Biochemist: A loop phenylalanine stands out on our target, a tegument protein, with two side chains of the starting nanobody resting against it.

The target is: MTEIEKLDAMLTELHVNHDLHRRFPEMDKDFSDKDWGWQVTVNDKNFGGNWDAICGYGSYGFKQGLLEVMGNIRDDNGVEGWLTAEQVVEIARKAGQQT

The starting nanobody is: QVQLQESGGGLVQAGGSLRLSCAASGNIFSINVMGWYRQAPGKERELVASIFPTGATIYADSVKGRFTISRDNAKNTVYLQMNSLKPEDTAVYYCAAQERYGGSVSIPTLETVSYWGQGTQVTVSS

Structure prediction before any mutation:
Amino acid sequence: MTEIEKLDAMLTELHVNHDLHRRFPEMDKDFSDKDWGWQVTVNDKNFGGNWDAICGYGSYGFKQGLLEVMGNIRDDNGVEGWLTAEQVVEIARKAGQQT
Amino acid sequence: QVQLQESGGGLVQAGGSLRLSCAASGNIFSINVMGWYRQAPGKERELVASIFPTGATIYADSVKGRFTISRDNAKNTVYLQMNSLKPEDTAVYYCAAQERYGGSVSIPTLETVSYWGQGTQVTVSS
Repeated sequence: MTEIEKLDAMLTELHVNHDLHRRFPEMDKDFSDKDWGWQVTVNDKNFGGNWDAICGYGSYGFKQGLLEVMGNIRDDNGVEGWLTAEQVVEIARKAGQQT
Repeated sequence: QVQLQESGGGLVQAGGSLRLSCAASGNIFSINVMGWYRQAPGKERELVASIFPTGATIYADSVKGRFTISRDNAKNTVYLQMNSLKPEDTAVYYCAAQERYGGSVSIPTLETVSYWGQGTQVTVSS
């Protein structure tokens, strides 16, 4: 089970409003020799607000199968990589507690 | 704001080489993907190459094996090494930079470019 699949499953169990989809569908056509991977988008005011997680070609941690996150769950709304699904959920849970 | 400054363009004979540089300055901390586009007379501006902060790259099919994009994150500078140049490579080359703020992951397209350089002319004579 990949980290992005684990994240999807964890968010589903927690009843978090989210979606799992291909990261760059158009790039799958023109640059199909790269694994552009998957994205989870979250829109849930009770779970860190608006943020996303990705794992695919060019993302931080891709070579290790680890996740990159960005958005409201970051204090600076910046990017953080090399995260497990469990680490991502913990970051989002802490962000929800502070708001 | 971010400013992009290209250099290294010029006139070269077919089969020759040029190296373009693009230095980013200003509020650069939001910059994610950098790359090069080109526009020949009467044509649409097209992607040549892009490079992610991780060093991952993409190339247009027309330049694969001849062009190499690289990045010096400490200098906030991207380079395009252009080898085996052809007259068809004649164009204005633009440096491009993309931000990764917001809920969507940006792809390297004309529509997702956040900042453009002024452009540098590359002319390849036969």

How do they meet?

Structural biologist: The binder's CDR3 loop covers that residue, target Phe24, and reaches target Met27 and Met70. Its CDR2 lies against target Phe31, Trp36 and the loop from Tyr57 to Tyr60. Numbering is sequential along each chain, with no antibody scheme. All structures and outcomes here are computed predictions, not measurements.

Biochemist: What happens on changing binder valine 105 to tyrosine?

Structural biologist: The valine, in CDR3, contacts target Phe24 and Ile54. This candidate scores above the start and becomes the working design. Tyrosine keeps Phe24 but loses Ile54, so the benefit may come from pairing two aromatic rings.

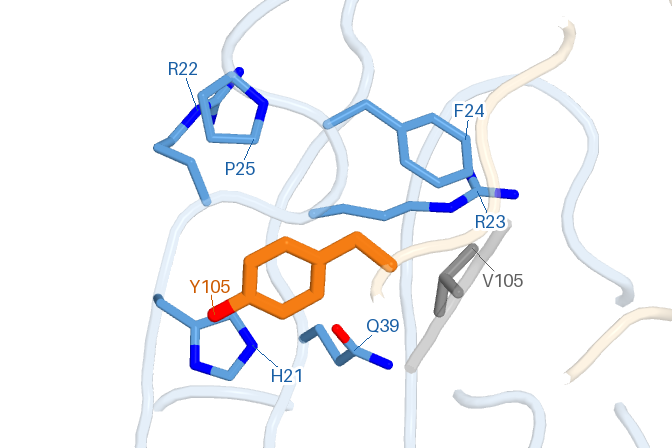
Valine 105 to tyrosine, old binder overlaid on the new pose, with the old side chain gray, the new orange, and target residues including Phe24 blue. Here and below, any dashes link polar atoms that lie close in one sampled model; a bond that most other predictions lack is treated as absent in the text.

Biochemist: And threonine 54 to serine, in CDR2?

Structural biologist: The threonine hydrogen-bonds to the backbone of target Gly58 and nestles against Gly58 and Tyr60. Serine scores below the working design, with no reliable placement of the binder. It retains a hydroxyl, so threonine's methyl probably adds packing or orients that bond.

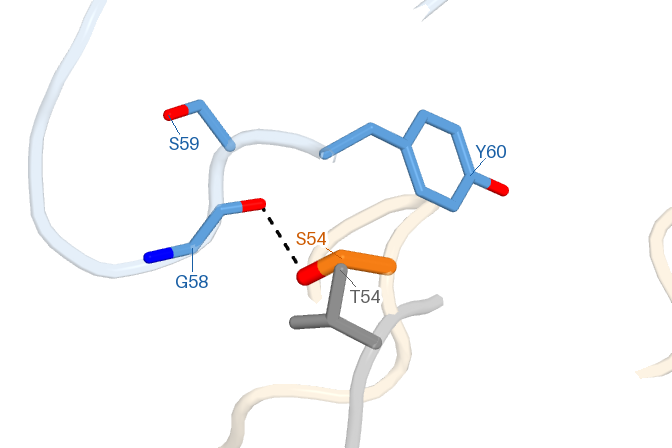
Threonine 54 to serine, beside target Gly58, Ser59 and Tyr60.

Biochemist: What about serine 106 to proline, in CDR3?

Structural biologist: The serine only grazes target Phe24. This mutation scores below the working design. Proline makes fuller contact with that ring, but its constrained backbone may suit this position poorly.

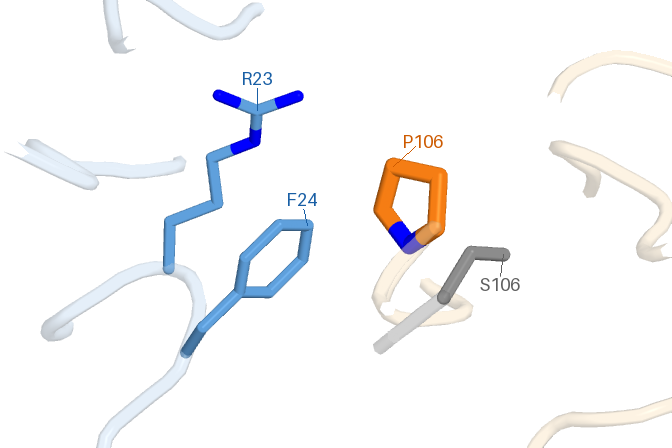
Serine 106 to proline, near target Arg23 and Phe24.

Biochemist: How does binder tyrosine 105 to isoleucine fare?

Structural biologist: The tyrosine leans on target Phe24, and its replacement scores below the working design. Isoleucine reaches Phe24 too. Since both valine and isoleucine trail tyrosine, a broad ring seems preferable to a branched aliphatic group.

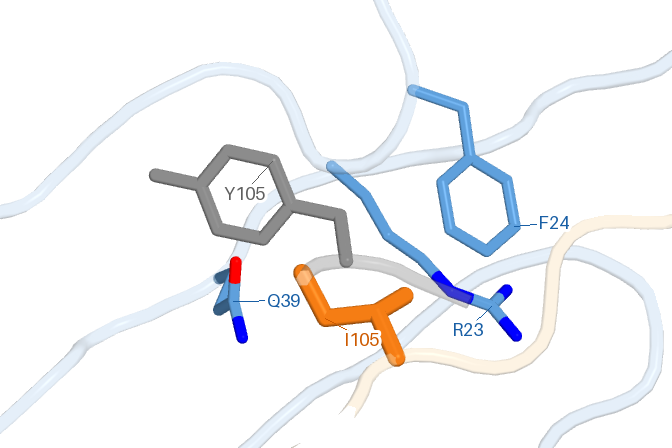
Tyrosine 105 to isoleucine near target Arg23, Phe24 and Gln39, old binder overlaid on the new pose.

Biochemist: Suppose we change binder threonine 54 to proline?

Structural biologist: That replaces the residue bonded to target Gly58 and touching Tyr60. The candidate scores below the working design. Proline contacts target Gly58, Ser59 and Tyr60, but this apparently cannot make up for the missing hydrogen bond.

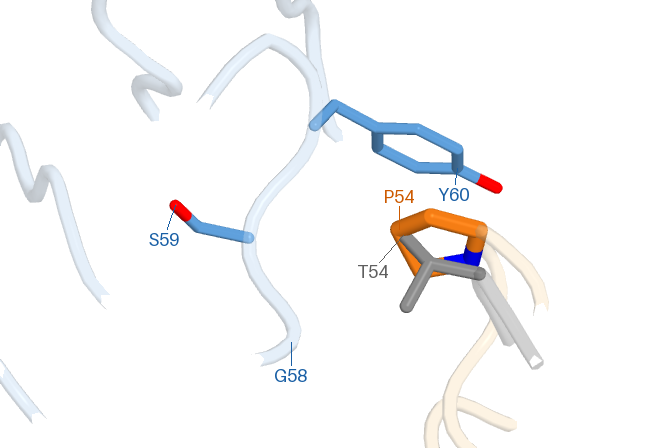
Threonine 54 to proline, with target Gly58, Ser59 and Tyr60.

Biochemist: What of arginine 100 to asparagine, in CDR3?

Structural biologist: In the working design, the arginine forms salt bridges with target Asp52 and Glu68 and lies along Met70. Asparagine scores far below it, and the complex becomes uncertain. A short, neutral side chain presumably cannot bridge those acids.

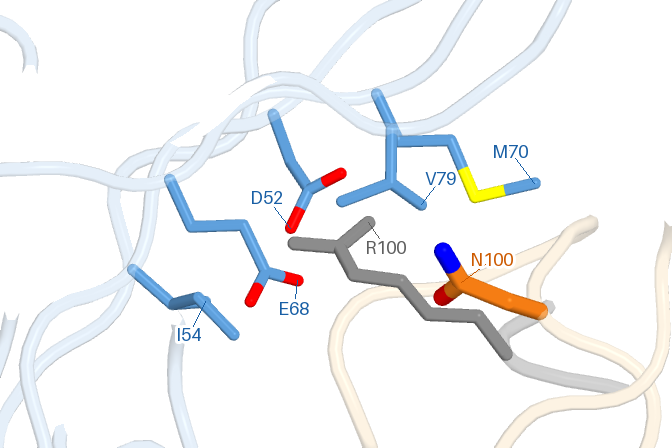
Arginine 100 to asparagine, overlaid on the earlier pose, near target Asp52, Glu68 and Met70.

Biochemist: And alanine 56 to valine, in CDR2?

Structural biologist: The alanine sits against target Tyr57. Valine scores far below the working design and yields no dependable pose. There may be room for a methyl here, but not for a branch.

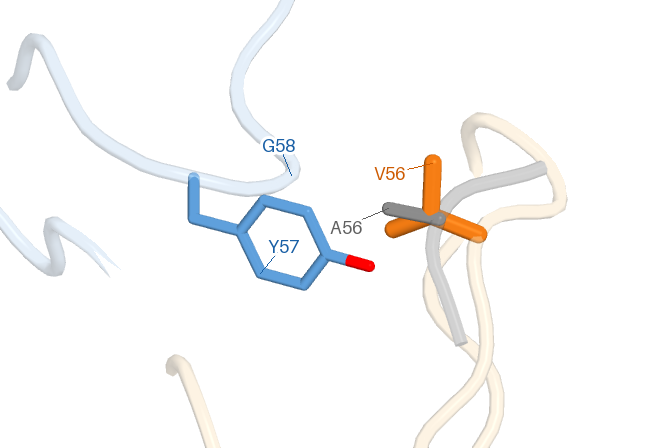
Alanine 56 to valine, beside target Tyr57 and Gly58.

Biochemist: What does isoleucine 58 to methionine do?

Structural biologist: This CDR2 isoleucine touches target Phe31 and Trp36. The mutation scores far below the working design, leaving the binder's position unresolved. Both residues are hydrophobic, so isoleucine's stiffer, branched shape probably matters against these rings.

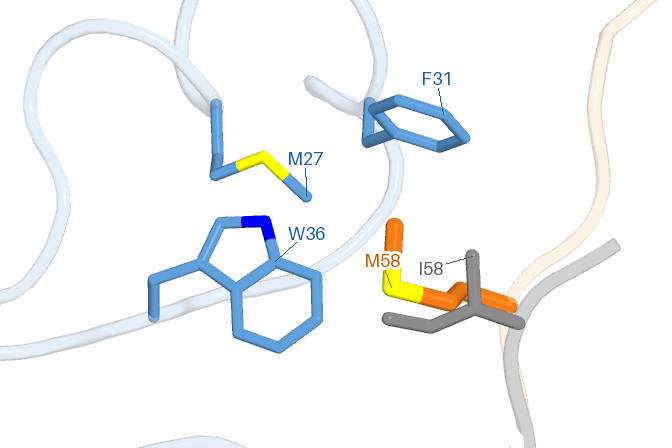
Isoleucine 58 to methionine, with target Met27, Phe31 and Trp36.

Biochemist: How about binder threonine 54 to glutamate?

Structural biologist: The threonine's partners are again target Gly58 and Tyr60. Glutamate scores far below the working design, without a trustworthy pose. Its length and charge likely fit badly against this loop. Together with serine and proline, it suggests that threonine's compact pairing of hydroxyl and methyl is what suits the spot.

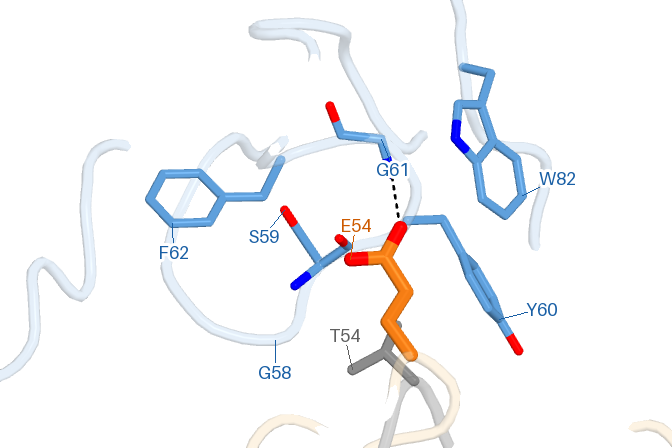
Threonine 54 to glutamate, near target Gly58, Tyr60, Phe62 and Trp82.

Biochemist: And binder arginine 100 to isoleucine?

Structural biologist: Arginine pairs with target Asp52 and Glu68 while touching Met70. This candidate scores far below the working design, and no convincing complex emerges. Isoleucine could suit a methionine neighbor but, like asparagine, lacks the charge and reach those acids seem to require.

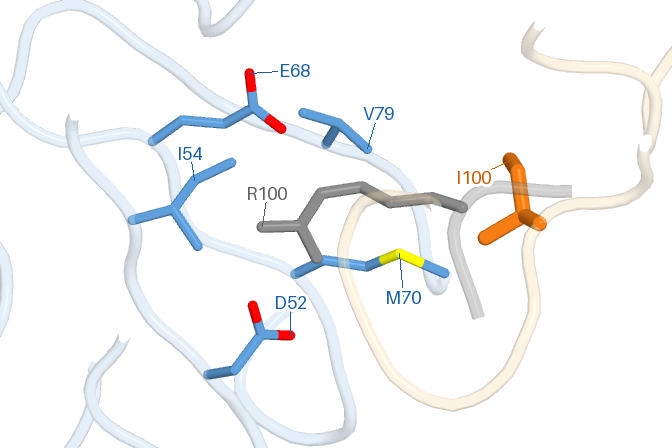
Arginine 100 to isoleucine, with target Asp52, Glu68 and Met70.

Biochemist: What comes of glycine 102 to isoleucine, in CDR3?

Structural biologist: The glycine has no consistent contact with the target. Isoleucine scores far above the working design and is carried forward with Tyr105. It settles against target Asn50, Trp51, Met70 and Gly71. Binder Gly103 also gains a backbone hydrogen bond to target Asp52, and binder Tyr105 meets target Arg23. The new side chain probably covers unused surface and steadies the loop.

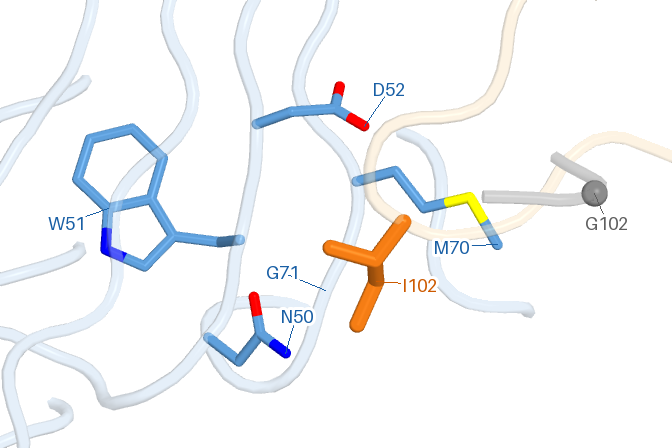
Glycine 102 to isoleucine near target Asn50, Trp51, Met70 and Gly71, old binder overlaid on the new pose.

Biochemist: What about phenylalanine 52 to alanine, in CDR2?

Structural biologist: Its ring rests on target Trp36 and Gly58. Alanine scores far below the working design, and the binder cannot be placed with confidence. Removing the ring likely leaves a gap beside the tryptophan.

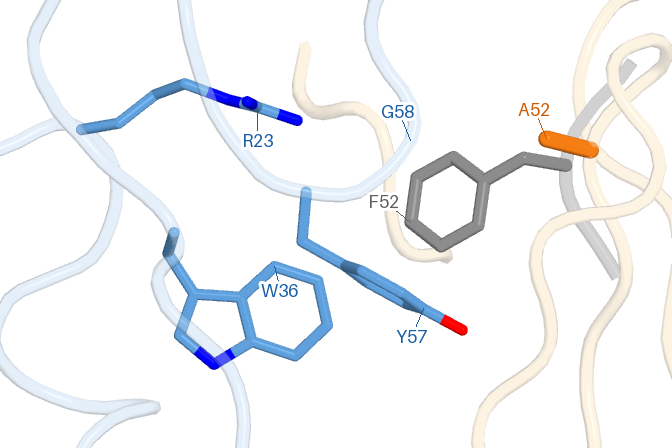
Phenylalanine 52 to alanine, near target Trp36, Tyr57 and Gly58.

Biochemist: And isoleucine 107 to proline, in CDR3?

Structural biologist: The isoleucine contacts target Phe24 and Met27. Proline scores above the working design and joins it. It keeps both contacts and adds Glu26 in the target's helix, while binder Pro108 gains target Phe24. Consecutive prolines may hold the loop in a matching shape.

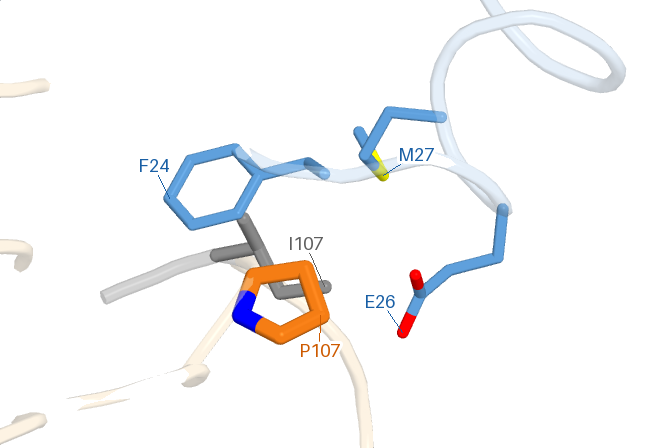
Isoleucine 107 to proline, with target Phe24, Glu26 and Met27.

Biochemist: How does tyrosine 101 to threonine turn out?

Structural biologist: This CDR3 tyrosine just brushes target Asp52 and Met70. The candidate scores about level with the working design and is not kept. Threonine touches both as lightly, although binder Ile102 loses target Met70. The ring appears to contribute little.

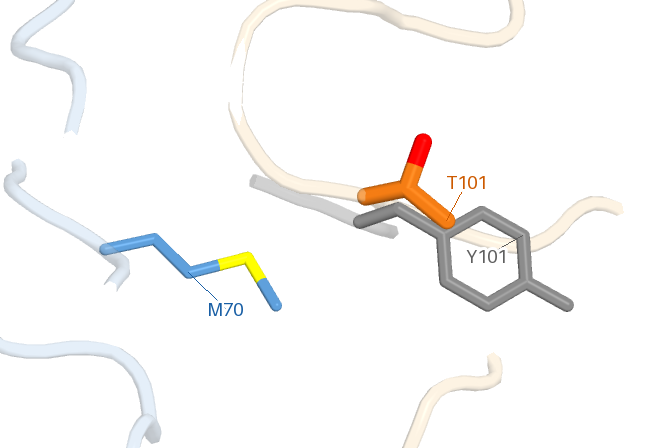
Tyrosine 101 to threonine, beside target Met70.

Biochemist: What happens with proline 53 to phenylalanine, in CDR2?

Structural biologist: The proline makes glancing contact with target Tyr60. Phenylalanine scores below the working design. It too only skims Tyr60, while binder Tyr105 gains a hydrogen bond to target Arg23 and contact with Ile54. These contacts don't explain the drop.

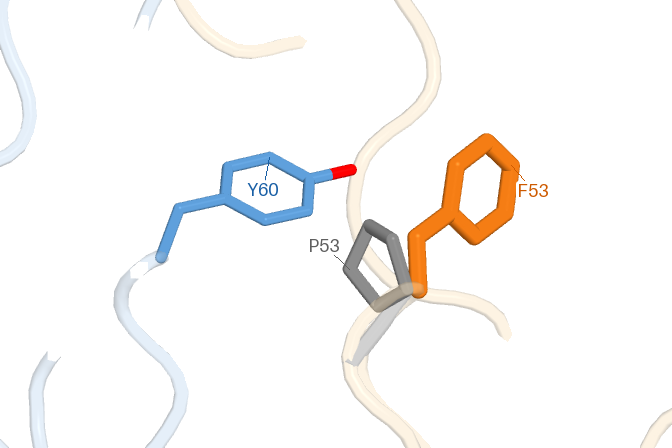
Proline 53 to phenylalanine, beside target Tyr60.

Biochemist: And binder threonine 57 to glutamate?

Structural biologist: This CDR2 residue makes a backbone hydrogen bond to target Tyr57. Glutamate scores about the same as the working design, so threonine stays. The bond persists, probably because it depends little on the side chain.

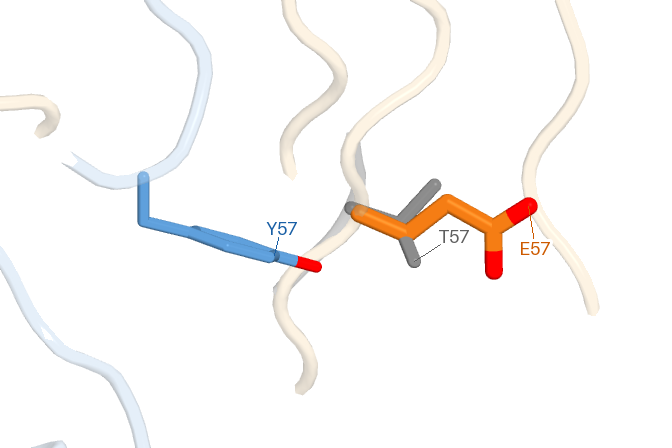
Binder threonine 57 to glutamate, beside target Tyr57.

Biochemist: Which design comes out best overall?

Structural biologist: The one combining valine 105 to tyrosine, glycine 102 to isoleucine and isoleucine 107 to proline, all in CDR3. It scores far above the start, with a confidently predicted interface.

Its sequence is: QVQLQESGGGLVQAGGSLRLSCAASGNIFSINVMGWYRQAPGKERELVASIFPTGATIYADSVKGRFTISRDNAKNTVYLQMNSLKPEDTAVYYCAAQERYIGSYSPPTLETVSYWGQGTQVTVSS

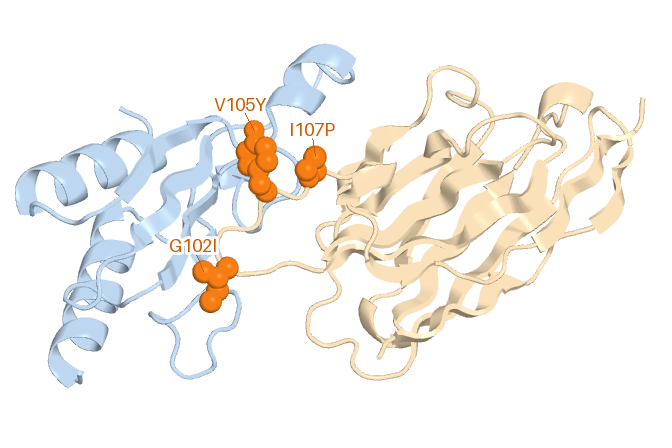
The whole final complex, target pale blue and binder pale orange, with side chains that differ from the start as orange spheres.

Biochemist: So what does this target want from a binder?

Structural biologist: In CDR3, the predictions favor a long, positive Arg100 against target Asp52 and Glu68, a hydrophobic Ile102 by target Trp51 and Met70, and prolines at 107 and 108 over target Phe24 and Met27. They also favor tyrosine at 105, though it ends up against target His21 and Pro25, so pairing with Phe24 may not be its lasting role.

In CDR2, they favor the existing fit: aromatic Phe52 and branched Ile58 against target Trp36, small Ala56 against target Tyr57, and the Thr54 hydroxyl bonded to target Gly58. Binder positions 57 and 101 each tolerate the one substitution tried.

They argue against neutral replacements for binder Arg100, stripping the ring from 52, enlarging 53 or 56, replacing Thr54, or putting methionine at 58 or proline at 106. Added contact alone is no guarantee of better predicted binding.